Antibody Fv design against a Sphingomonas MafI family immunity protein

The starting design was an antibody Fv, modelled with its heavy chain against a helical face of the target and its light chain along the neighbouring loops. The target was a MafI family immunity protein from Sphingomonas, or possibly one domain of it. Nothing was measured experimentally; all structures and binding effects are computational predictions.

Target sequence: MNDIAHRVRTLGLGFTDRIESWRLGFALEYIDFNELPLAFETLYTYIDEYSEKISSTEFRELNELSQLLNTPLNSVTRGGLTDLISDQD

Starting design: VH: EVQLVESGGGLVQPGGSLRLSCAASGFTSLGAWVHWVRQAPGKGLEWVASIYKSLGLISYADSVKGRFTISADTSKNTAYLQMNSLRAEDTAVYYCARVDVELFGGIETLSVYWGQGTLVTVSS VL: DIQMTQSPSSLSASVGDRVTITCRASQSVRSILAWYQQKPGKAPKLLIYSASSLSSGVPSRFSGSRSGTDFTLTISSLQPEDFATYYCQQEKDGKYTFGQGTKVEIK

Folding the sequences together gives this model.
Amino acid sequence: MNDIAHRVRTLGLGFTDRIESWRLGFALEYIDFNELPLAFETLYTYIDEYSEKISSTEFRELNELSQLLNTPLNSVTRGGLTDLISDQD
Amino acid sequence: EVQLVESGGGLVQPGGSLRLSCAASGFTSLGAWVHWVRQAPGKGLEWVASIYKSLGLISYADSVKGRFTISADTSKNTAYLQMNSLRAEDTAVYYCARVDVELFGGIETLSVYWGQGTLVTVSS
Amino acid sequence: DIQMTQSPSSLSASVGDRVTITCRASQSVRSILAWYQQKPGKAPKLLIYSASSLSSGVPSRFSGSRSGTDFTLTISSLQPEDFATYYCQQEKDGKYTFGQGTKVEIK
Repeated sequence: MNDIAHRVRTLGLGFTDRIESWRLGFALEYIDFNELPLAFETLYTYIDEYSEKISSTEFRELNELSQLLNTPLNSVTRGGLTDLISDQD
Repeated sequence: EVQLVESGGGLVQPGGSLRLSCAASGFTSLGAWVHWVRQAPGKGLEWVASIYKSLGLISYADSVKGRFTISADTSKNTAYLQMNSLRAEDTAVYYCARVDVELFGGIETLSVYWGQGTLVTVSS
Repeated sequence: DIQMTQSPSSLSASVGDRVTITCRASQSVRSILAWYQQKPGKAPKLLIYSASSLSSGVPSRFSGSRSGTDFTLTISSLQPEDFATYYCQQEKDGKYTFGQGTKVEIK
């Protein structure tokens, strides 16, 4: 769990050029309250809503973390994140 | 009731040091996102430094980098700005500002609270 | 770093007028912009965050919008209490930049 928390935090900190810092802080602070699945879901929602692009590496990390945290990404927005991948343009 | 109180301002000679404090009370948010913003007399607002405890991030304006240090003591709900090697152009009212994020009906709402300001004068 | 150019530097308007203030970023950024109001001798007050979201307690006559690197604050019907200086503020990578300010005088 600590390794996964580190990965979620690292993923979120990679978006400081695309997402407002207060949003990233709000999402990642759930980790400090032992709410890691909620932290990831909140972060994912912000990436979906506010980031104009993601890399293929970021997309793979999101899917892997979704599986590790049992947080289904496709229940939120299935096509949204795929449309954001800029490496394939 | 949310309250921010700055302290530590005063008159100091060039090259001197001051430490500003920003004591917070009444916040219900998850973390301490604190900014220092200054305003020289008759001038606009200038961001100085920020600490994002939850992100482990500290940022400085280029004009103060290497001279100022921002820190926070979570147990005292207080942020600090250590100002070293002060220059005349550092003369300003210094505000602390703290971000608060709340959920209303599942929607994040941002508020920013400000202290009253503390005057720093750097003069011979 | 992002430079913010705010215009006009000052304006005079009558109660009831529509007022627009523009802030231009030196680089293309998304909706990462806030608007602040400051009255003489007082700390700033957040009006708009995320380019167009109204902060709590802010009257609905205030609105924000974006077109590319141009951001606009609009006051749909100016009131006497809106006499103030307005600042845009942008963030990127945890660093913040304020515009130079626009002083709004009520006439």

Numbering is sequential along each chain. Binder residues are marked heavy or light, and unmarked residues belong to the target.

Heavy CDR-H3 covered the aromatic rings of Trp22, Phe26 and Tyr46, while CDR-H2 lay against Leu13, Gly25 and Leu28. The light chain made mostly polar contacts, with the stretch from Thr16 to Arg23 and with Glu52.

Trial 1. The mutations were heavy Ser54→Glu and Glu108→Pro, with light Ser31→Lys and Gly94→His. Heavy Glu108, in CDR-H3, had packed against Trp22, Phe26 and Tyr46 and hydrogen-bonded to Tyr46; the others had only grazed the target. Predicted affinity decreased relative to the starting design. Heavy Pro108 kept only Phe26, heavy Glu54 found no steady partner, and heavy Gly31 lost its backbone bond to Glu29. Light His94 gained contacts with Thr16 and Ser21. An added negative charge near Glu29 and Asp32 may have hurt, but no mutation could be singled out.

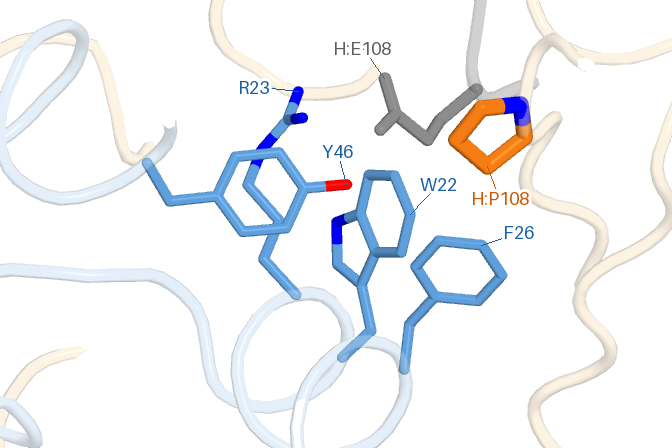
Heavy Glu108→Pro beside Trp22, Arg23, Phe26 and Tyr46, with the old side chain gray, the new one orange and target residues blue. The close-ups each come from a single predicted structure, whose polar contacts are dashed; the text follows the consensus of the predictions, so the two can differ.

Trial 2. Light Glu91→Thr replaced a CDR-L3 residue that packed on Ser21 and hydrogen-bonded to both its backbone and side chain. The variant's predicted engagement with the target faded sharply, and it could not be placed with confidence. Threonine is shorter and uncharged, and probably could not reproduce the way the carboxylate held Ser21.

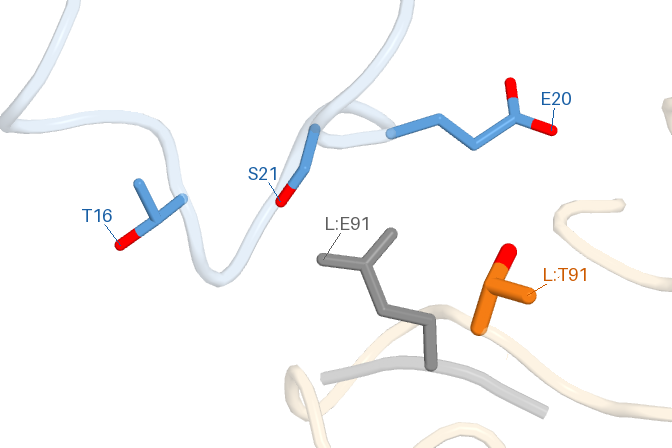
Light Glu91→Thr with Thr16, Glu20 and Ser21.

Trial 3. Light Arg30→Ser, Lys92→Arg and Asp93→His were made together. In CDR-L1, light Arg30 had bonded to the backbone of Asp17 and Arg18 and packed on Arg18 and Glu52. In CDR-L3, light Asp93 had bonded to Thr16 and the Asp17 backbone, while light Lys92 only brushed them. The binder's modelled hold on the target was weaker. Light Ser30 reached only Glu52, and light Arg92 packed on Asp17. Light His93 kept its backbone bond to Thr16 and its packing on Asp17 but made no side-chain bonds. Losing hydrogen bonds along this loop was a plausible cause.

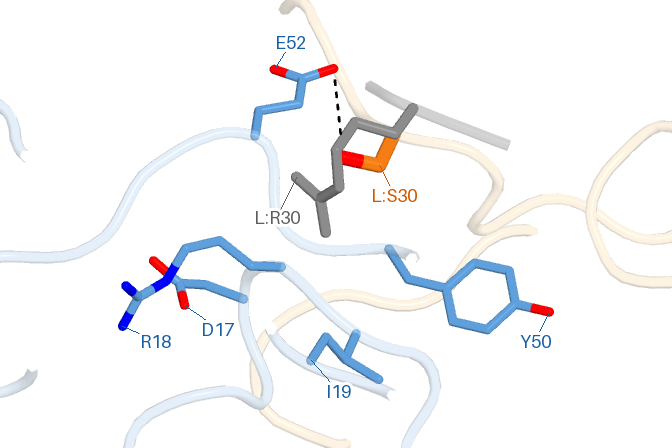
Light Arg30→Ser with Asp17, Arg18, Ile19, Tyr50 and Glu52.

Trial 4. This trial combined heavy Ser54→Gln and Leu110→Ser with light Glu91→Asp and Asp93→Gly. Heavy Ser54 had skimmed Arg9, Glu29 and Asp32, heavy Leu110 had packed on Trp22, and the light pair had held Thr16, Asp17 and Ser21. The combination was predicted to worsen binding greatly. Light Asp91 kept the bonds to Ser21 but not the packing, and light Gly93 lost nearly all contact. Heavy Ser110 still met Trp22, and heavy Gln54 merely grazed Asp32. Shortening several interface side chains at once probably loosened the fit.

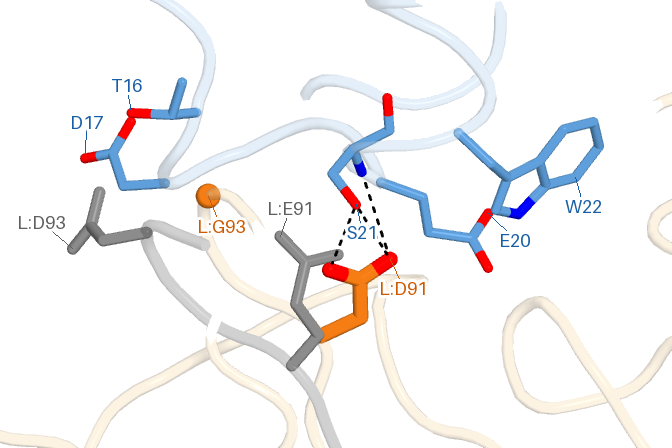
Light Glu91→Asp and Asp93→Gly with Thr16, Asp17, Glu20, Ser21 and Trp22.

Trial 5. Heavy Leu55→Lys and Glu108→Val were joined by light Arg30→Ser. Heavy Leu55, in CDR-H2, had rested on Gly25 and Leu28, heavy Glu108 on the aromatic patch, and light Arg30 on Arg18 and Glu52. By prediction, these mutations left the binder binding far less tightly, with no reliable pose. Lysine may have suited the nonpolar surface poorly, though the other mutations could also have been responsible.

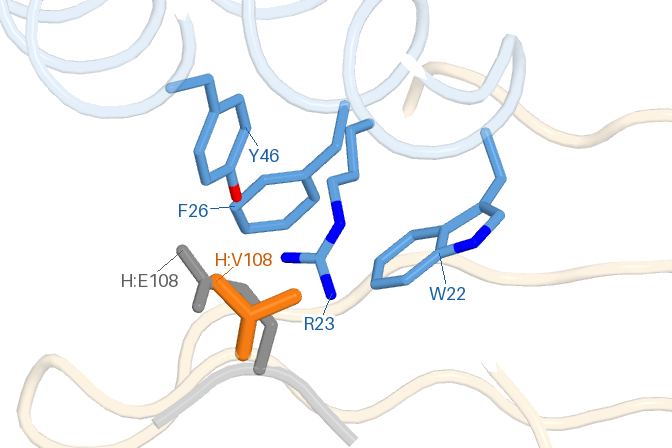
Heavy Glu108→Val, laid onto the earlier design's pose, with Trp22, Arg23, Phe26 and Tyr46.

Trial 6. The mutations were heavy Leu30→Val, Ser54→Arg and Val99→Ala, with light Gly94→Ala. Heavy Leu30, in CDR-H1, had packed on Phe26. Heavy Ser54 had been marginal, as had heavy Val99 near Trp22 and light Gly94 near Ser21. Computed affinity fell far below that of the best design so far. The variant's position on the target was uncertain, and the modest original contacts did not explain so large a loss.

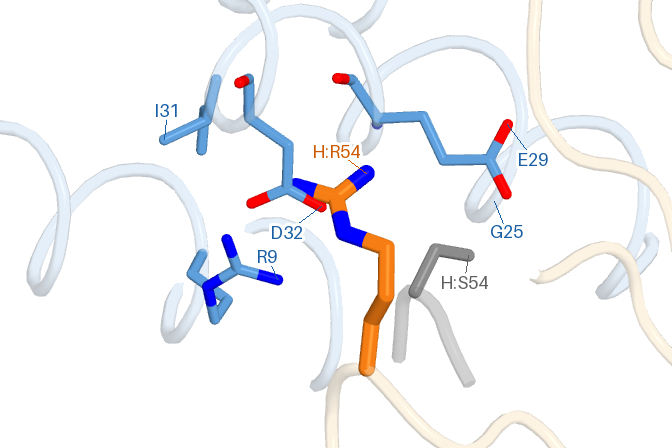
Heavy Ser54→Arg, laid onto the earlier design's pose, with Arg9, Gly25, Glu29, Ile31 and Asp32.

Trial 7. Heavy Ser54→Gly and Leu110→Ile came with light Glu91→Val and Asp93→Tyr. The heavy residues had provided a glancing contact near Glu29 and packing on Trp22; the light ones had bonded to Thr16, Asp17 and Ser21. Engagement was expected to fade steeply, and no convincing complex emerged. Valine has no side-chain group for hydrogen bonding, so losing light Glu91 was a likely contributor, consistent with trial 2.

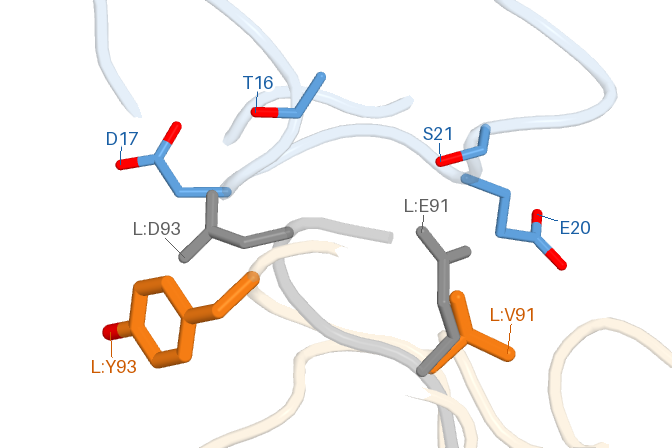
Light Asp93→Tyr and Glu91→Val, laid onto the earlier design's pose, with Thr16, Asp17, Glu20 and Ser21.

Trial 8. Heavy Leu30→Ile changed the branching of a side chain that lay against Phe26. The predicted hold was essentially unchanged, and the starting design was kept. Heavy Ile30 packed on Glu29 and Phe33 instead, while heavy Leu55 lost touch with Leu28. One set of packing contacts seemed to have been traded for another of similar value.

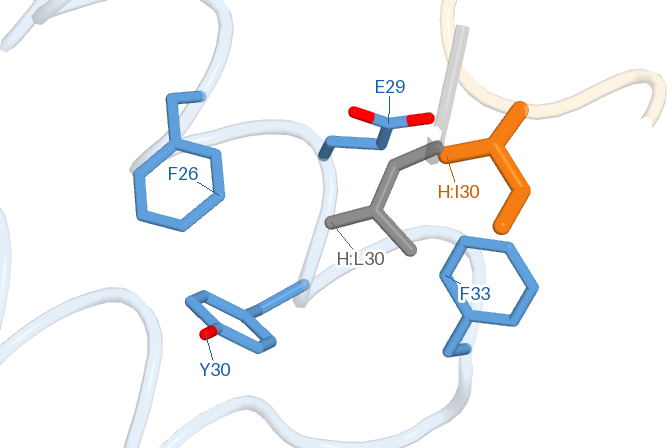
Heavy Leu30→Ile with Phe26, Glu29, Tyr30 and Phe33.

Trial 9. Heavy Glu108→Pro, Thr109→Glu and Leu110→Pro altered consecutive CDR-H3 residues. The first had covered the aromatic patch and bonded to Tyr46, the second had no steady contact, and the third had packed on Trp22. Together they were predicted to improve binding, and the variant became the best design so far. Heavy Pro108 packed on Phe26 and heavy Pro110 on Trp22, with heavy Glu109 only brushing Trp22. Proline rings stack well on aromatics and may have stiffened the loop in a suitable shape. The Tyr46 bond was dispensable here, but heavy Pro108 had also appeared in trial 1, so the credit belonged to the set.

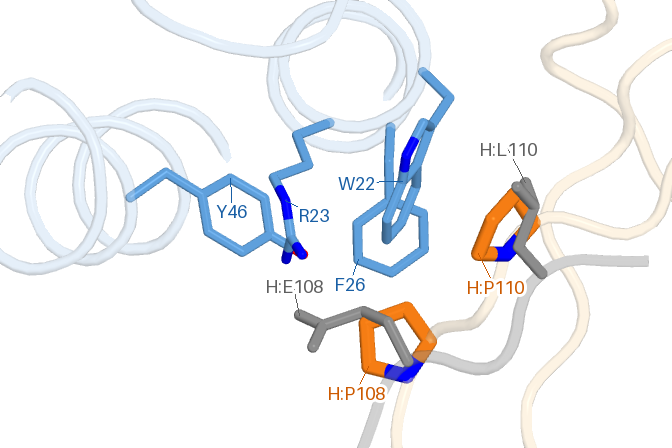
Heavy Glu108→Pro and Leu110→Pro with Trp22, Arg23, Phe26 and Tyr46.

Trial 10. Heavy Gly31→Arg added a long side chain in CDR-H1, where glycine now just grazed Glu29. In the prediction, it left the binder binding about as tightly as before, and it was not kept. Heavy Arg31 packed on Glu29 and Phe33 and formed a salt bridge with Asp32. The costs of ordering and desolvating an arginine may have cancelled those gains.

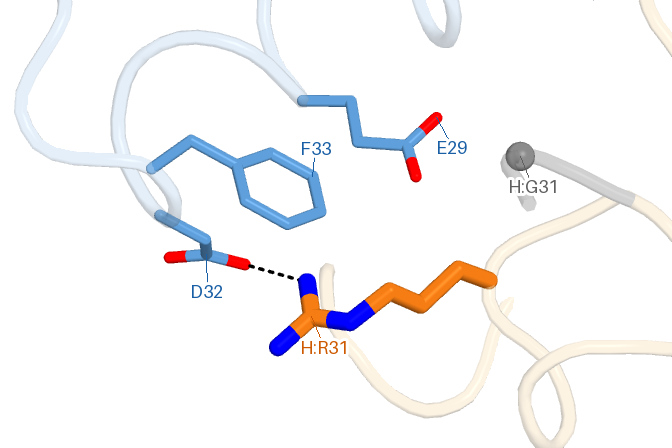
Heavy Gly31→Arg with Glu29, Asp32 and Phe33.

Trial 11. Heavy Leu30→Lys and Pro110→Ile were combined with light Ser50→Phe and Glu91→Gln. Heavy Leu30 no longer had a steady contact, and heavy Pro110 lay on Trp22. Light Ser50, in CDR-L2, bonded to Glu20 and Arg23, while light Glu91 packed on Glu20 and held Ser21. Predicted affinity dropped far below that of the best design so far, and no pose could be trusted. Phenylalanine put bulk in place of a hydroxyl and glutamine removed a charge; either could have disrupted this polar site.

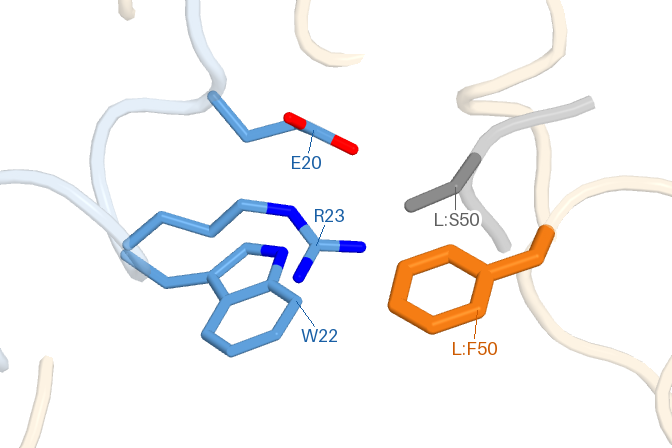
Light Ser50→Phe with Glu20, Trp22 and Arg23.

Trial 12. Heavy Pro110→Leu restored the original residue over Trp22, alongside light Val29→Asn and Asp93→Met. Light Val29 had grazed Glu52. Light Asp93 had bonded to Thr16 and Asp17, despite sitting near the latter's like charge. Modelled engagement faded greatly. Heavy Leu110 still packed on Trp22, light Asn29 made no lasting contact, and light Ser50 lost its backbone bond to Glu20. Light Met93 kept the backbone pairing with Thr16 and packing on Asp17, but not the side-chain bonds. Those bonds may have mattered more than the charge repulsion, although removing the proline could also have contributed.

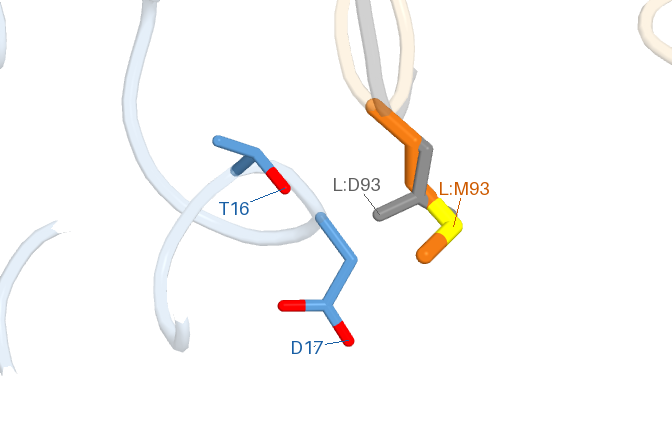
Light Asp93→Met with Thr16 and Asp17.

Trial 13. Heavy Ser54→Asn accompanied light Ile32→His, Ser50→Tyr and Glu91→His. Heavy Ser54 now hydrogen-bonded to Glu29. Light Ile32, in CDR-L1, packed on Ile19 and Glu20, while light Ser50 and Glu91 held Glu20, Ser21 and Arg23. The computed hold was much weaker, and the binder had no dependable placement. Several new rings around Glu20 probably crowded the site and displaced its hydrogen bonds.

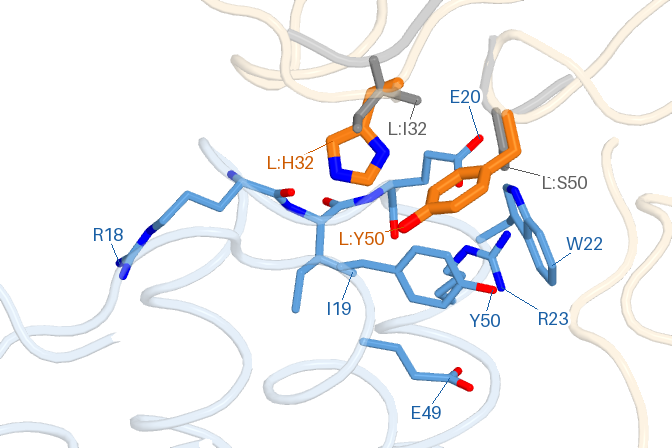
Light Ser50→Tyr and Ile32→His, laid onto the earlier design's pose, with Arg18, Ile19, Glu20, Trp22, Arg23, Glu49 and Tyr50.

Trial 14. Light Tyr49→Phe removed the hydroxyl from a framework residue that packed on Trp22. It was predicted to leave binding about where it was, and was not carried forward. Light Phe49 made the same contact, suggesting that the ring did the work.

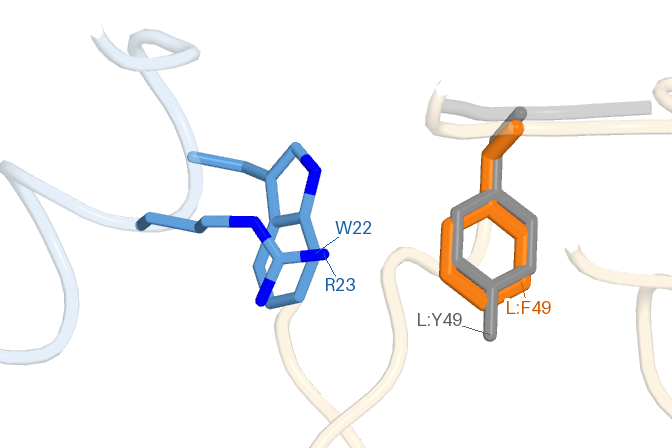
Light Tyr49→Phe with Trp22 and Arg23.

Trial 15. Heavy Trp33→Glu replaced a large CDR-H1 ring that by now packed on Ser21. It was expected to leave the binder binding more tightly, and the variant became the best design so far. Heavy Glu33 hardly reached Ser21, but heavy Tyr52 now packed there, and heavy Leu57 lost contact with Leu13. Removing the indole may have let neighbouring residues settle better; the glutamate's own contacts did not explain the gain.

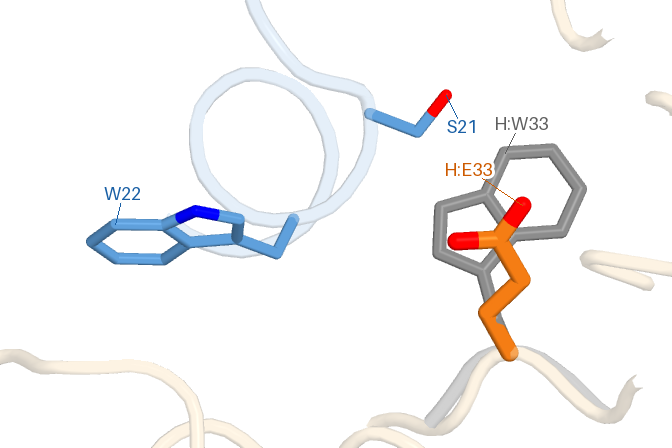
Heavy Trp33→Glu with Ser21 and Trp22.

Trial 16. Heavy Ala32→Leu, Ser54→Ile and Leu57→Ile were made with light Arg30→Gln. Heavy Ala32 had no steady contact, heavy Ser54 bonded to Glu29, heavy Leu57 packed on Thr16, and light Arg30 formed a salt bridge with Glu52. Predicted affinity increased relative to the best design so far, and all four were kept. Heavy Leu32 packed on Trp22, Gly25 and Phe26, and heavy Ile54 on Gly25, Leu28 and Glu29, while heavy Ile57 made only faint contact. Light Gln30 bonded to the backbone of Arg18 and Glu52. Heavy Glu33 now bonded to the Trp22 backbone, and heavy Leu55 shifted from Gly25 and Leu28 toward Ser21. Gly25 has no side chain, so filling the space above it plausibly helped, though no mutation was tested alone.

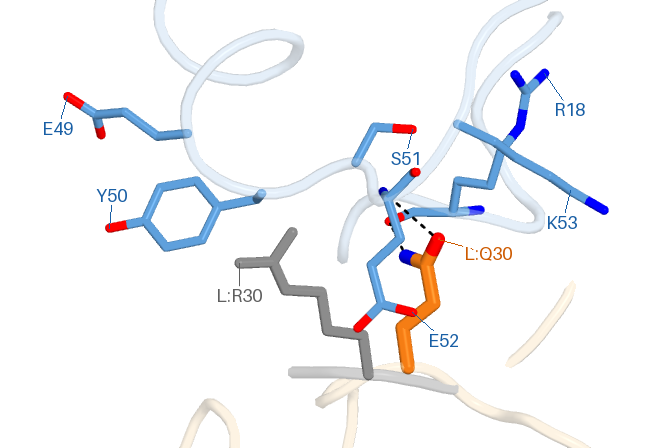
Light Arg30→Gln with Arg18, Glu49, Tyr50, Ser51, Glu52 and Lys53.

The design from trial 16 was the best overall, carrying the mutations of trials 9, 15 and 16. It was predicted to bind far better than the starting design, with a confidently modelled interface.

Final design: VH: EVQLVESGGGLVQPGGSLRLSCAASGFTSLGLEVHWVRQAPGKGLEWVASIYKILGIISYADSVKGRFTISADTSKNTAYLQMNSLRAEDTAVYYCARVDVELFGGIPEPSVYWGQGTLVTVSS VL: DIQMTQSPSSLSASVGDRVTITCRASQSVQSILAWYQQKPGKAPKLLIYSASSLSSGVPSRFSGSRSGTDFTLTISSLQPEDFATYYCQQEKDGKYTFGQGTKVEIK

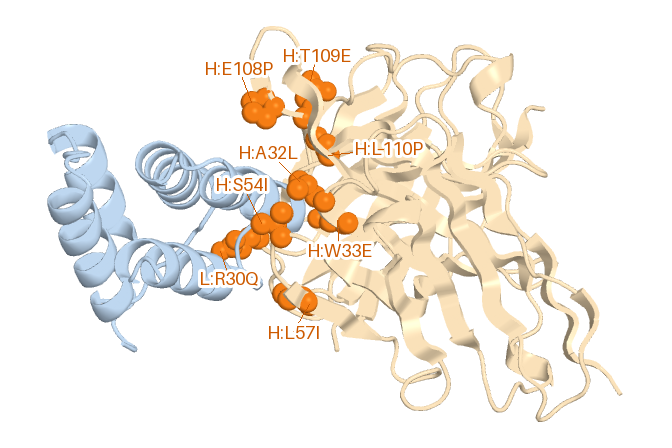
The whole final complex, with the target pale blue, the binder pale orange and the side chains that differ from the start shown as orange spheres.

On the helical face, the predictions favored nonpolar cover. Trp22 and Phe26 were covered by heavy Leu32, Val101, Pro108 and Pro110, with tyrosine or phenylalanine at light 49. Heavy Ile54 lay over Gly25 and Leu28, and heavy Leu55 against Leu13 and Leu24. At heavy 33, glutamate was preferred to tryptophan.

Along Thr16 to Arg23, the predictions favored well-placed hydrogen bonds: light Glu91 to Ser21, light Asp93 to Thr16 and Asp17, and a small light Ser50 to Glu20 and Arg23. Light Ile32 supplied packing, light Gln30 reached the Arg18 and Glu52 backbones, and light Arg66 paired with Glu52.

The clearest thing to avoid was replacing light Glu91, since every variant that did so was predicted to bind far worse. Losing light Asp93, putting an aromatic ring at light 50 and shortening light 30 to serine also looked unfavorable, though these were only tried in combinations. Reaching toward Asp32 and Phe33 from heavy 30 or 31 brought no predicted gain.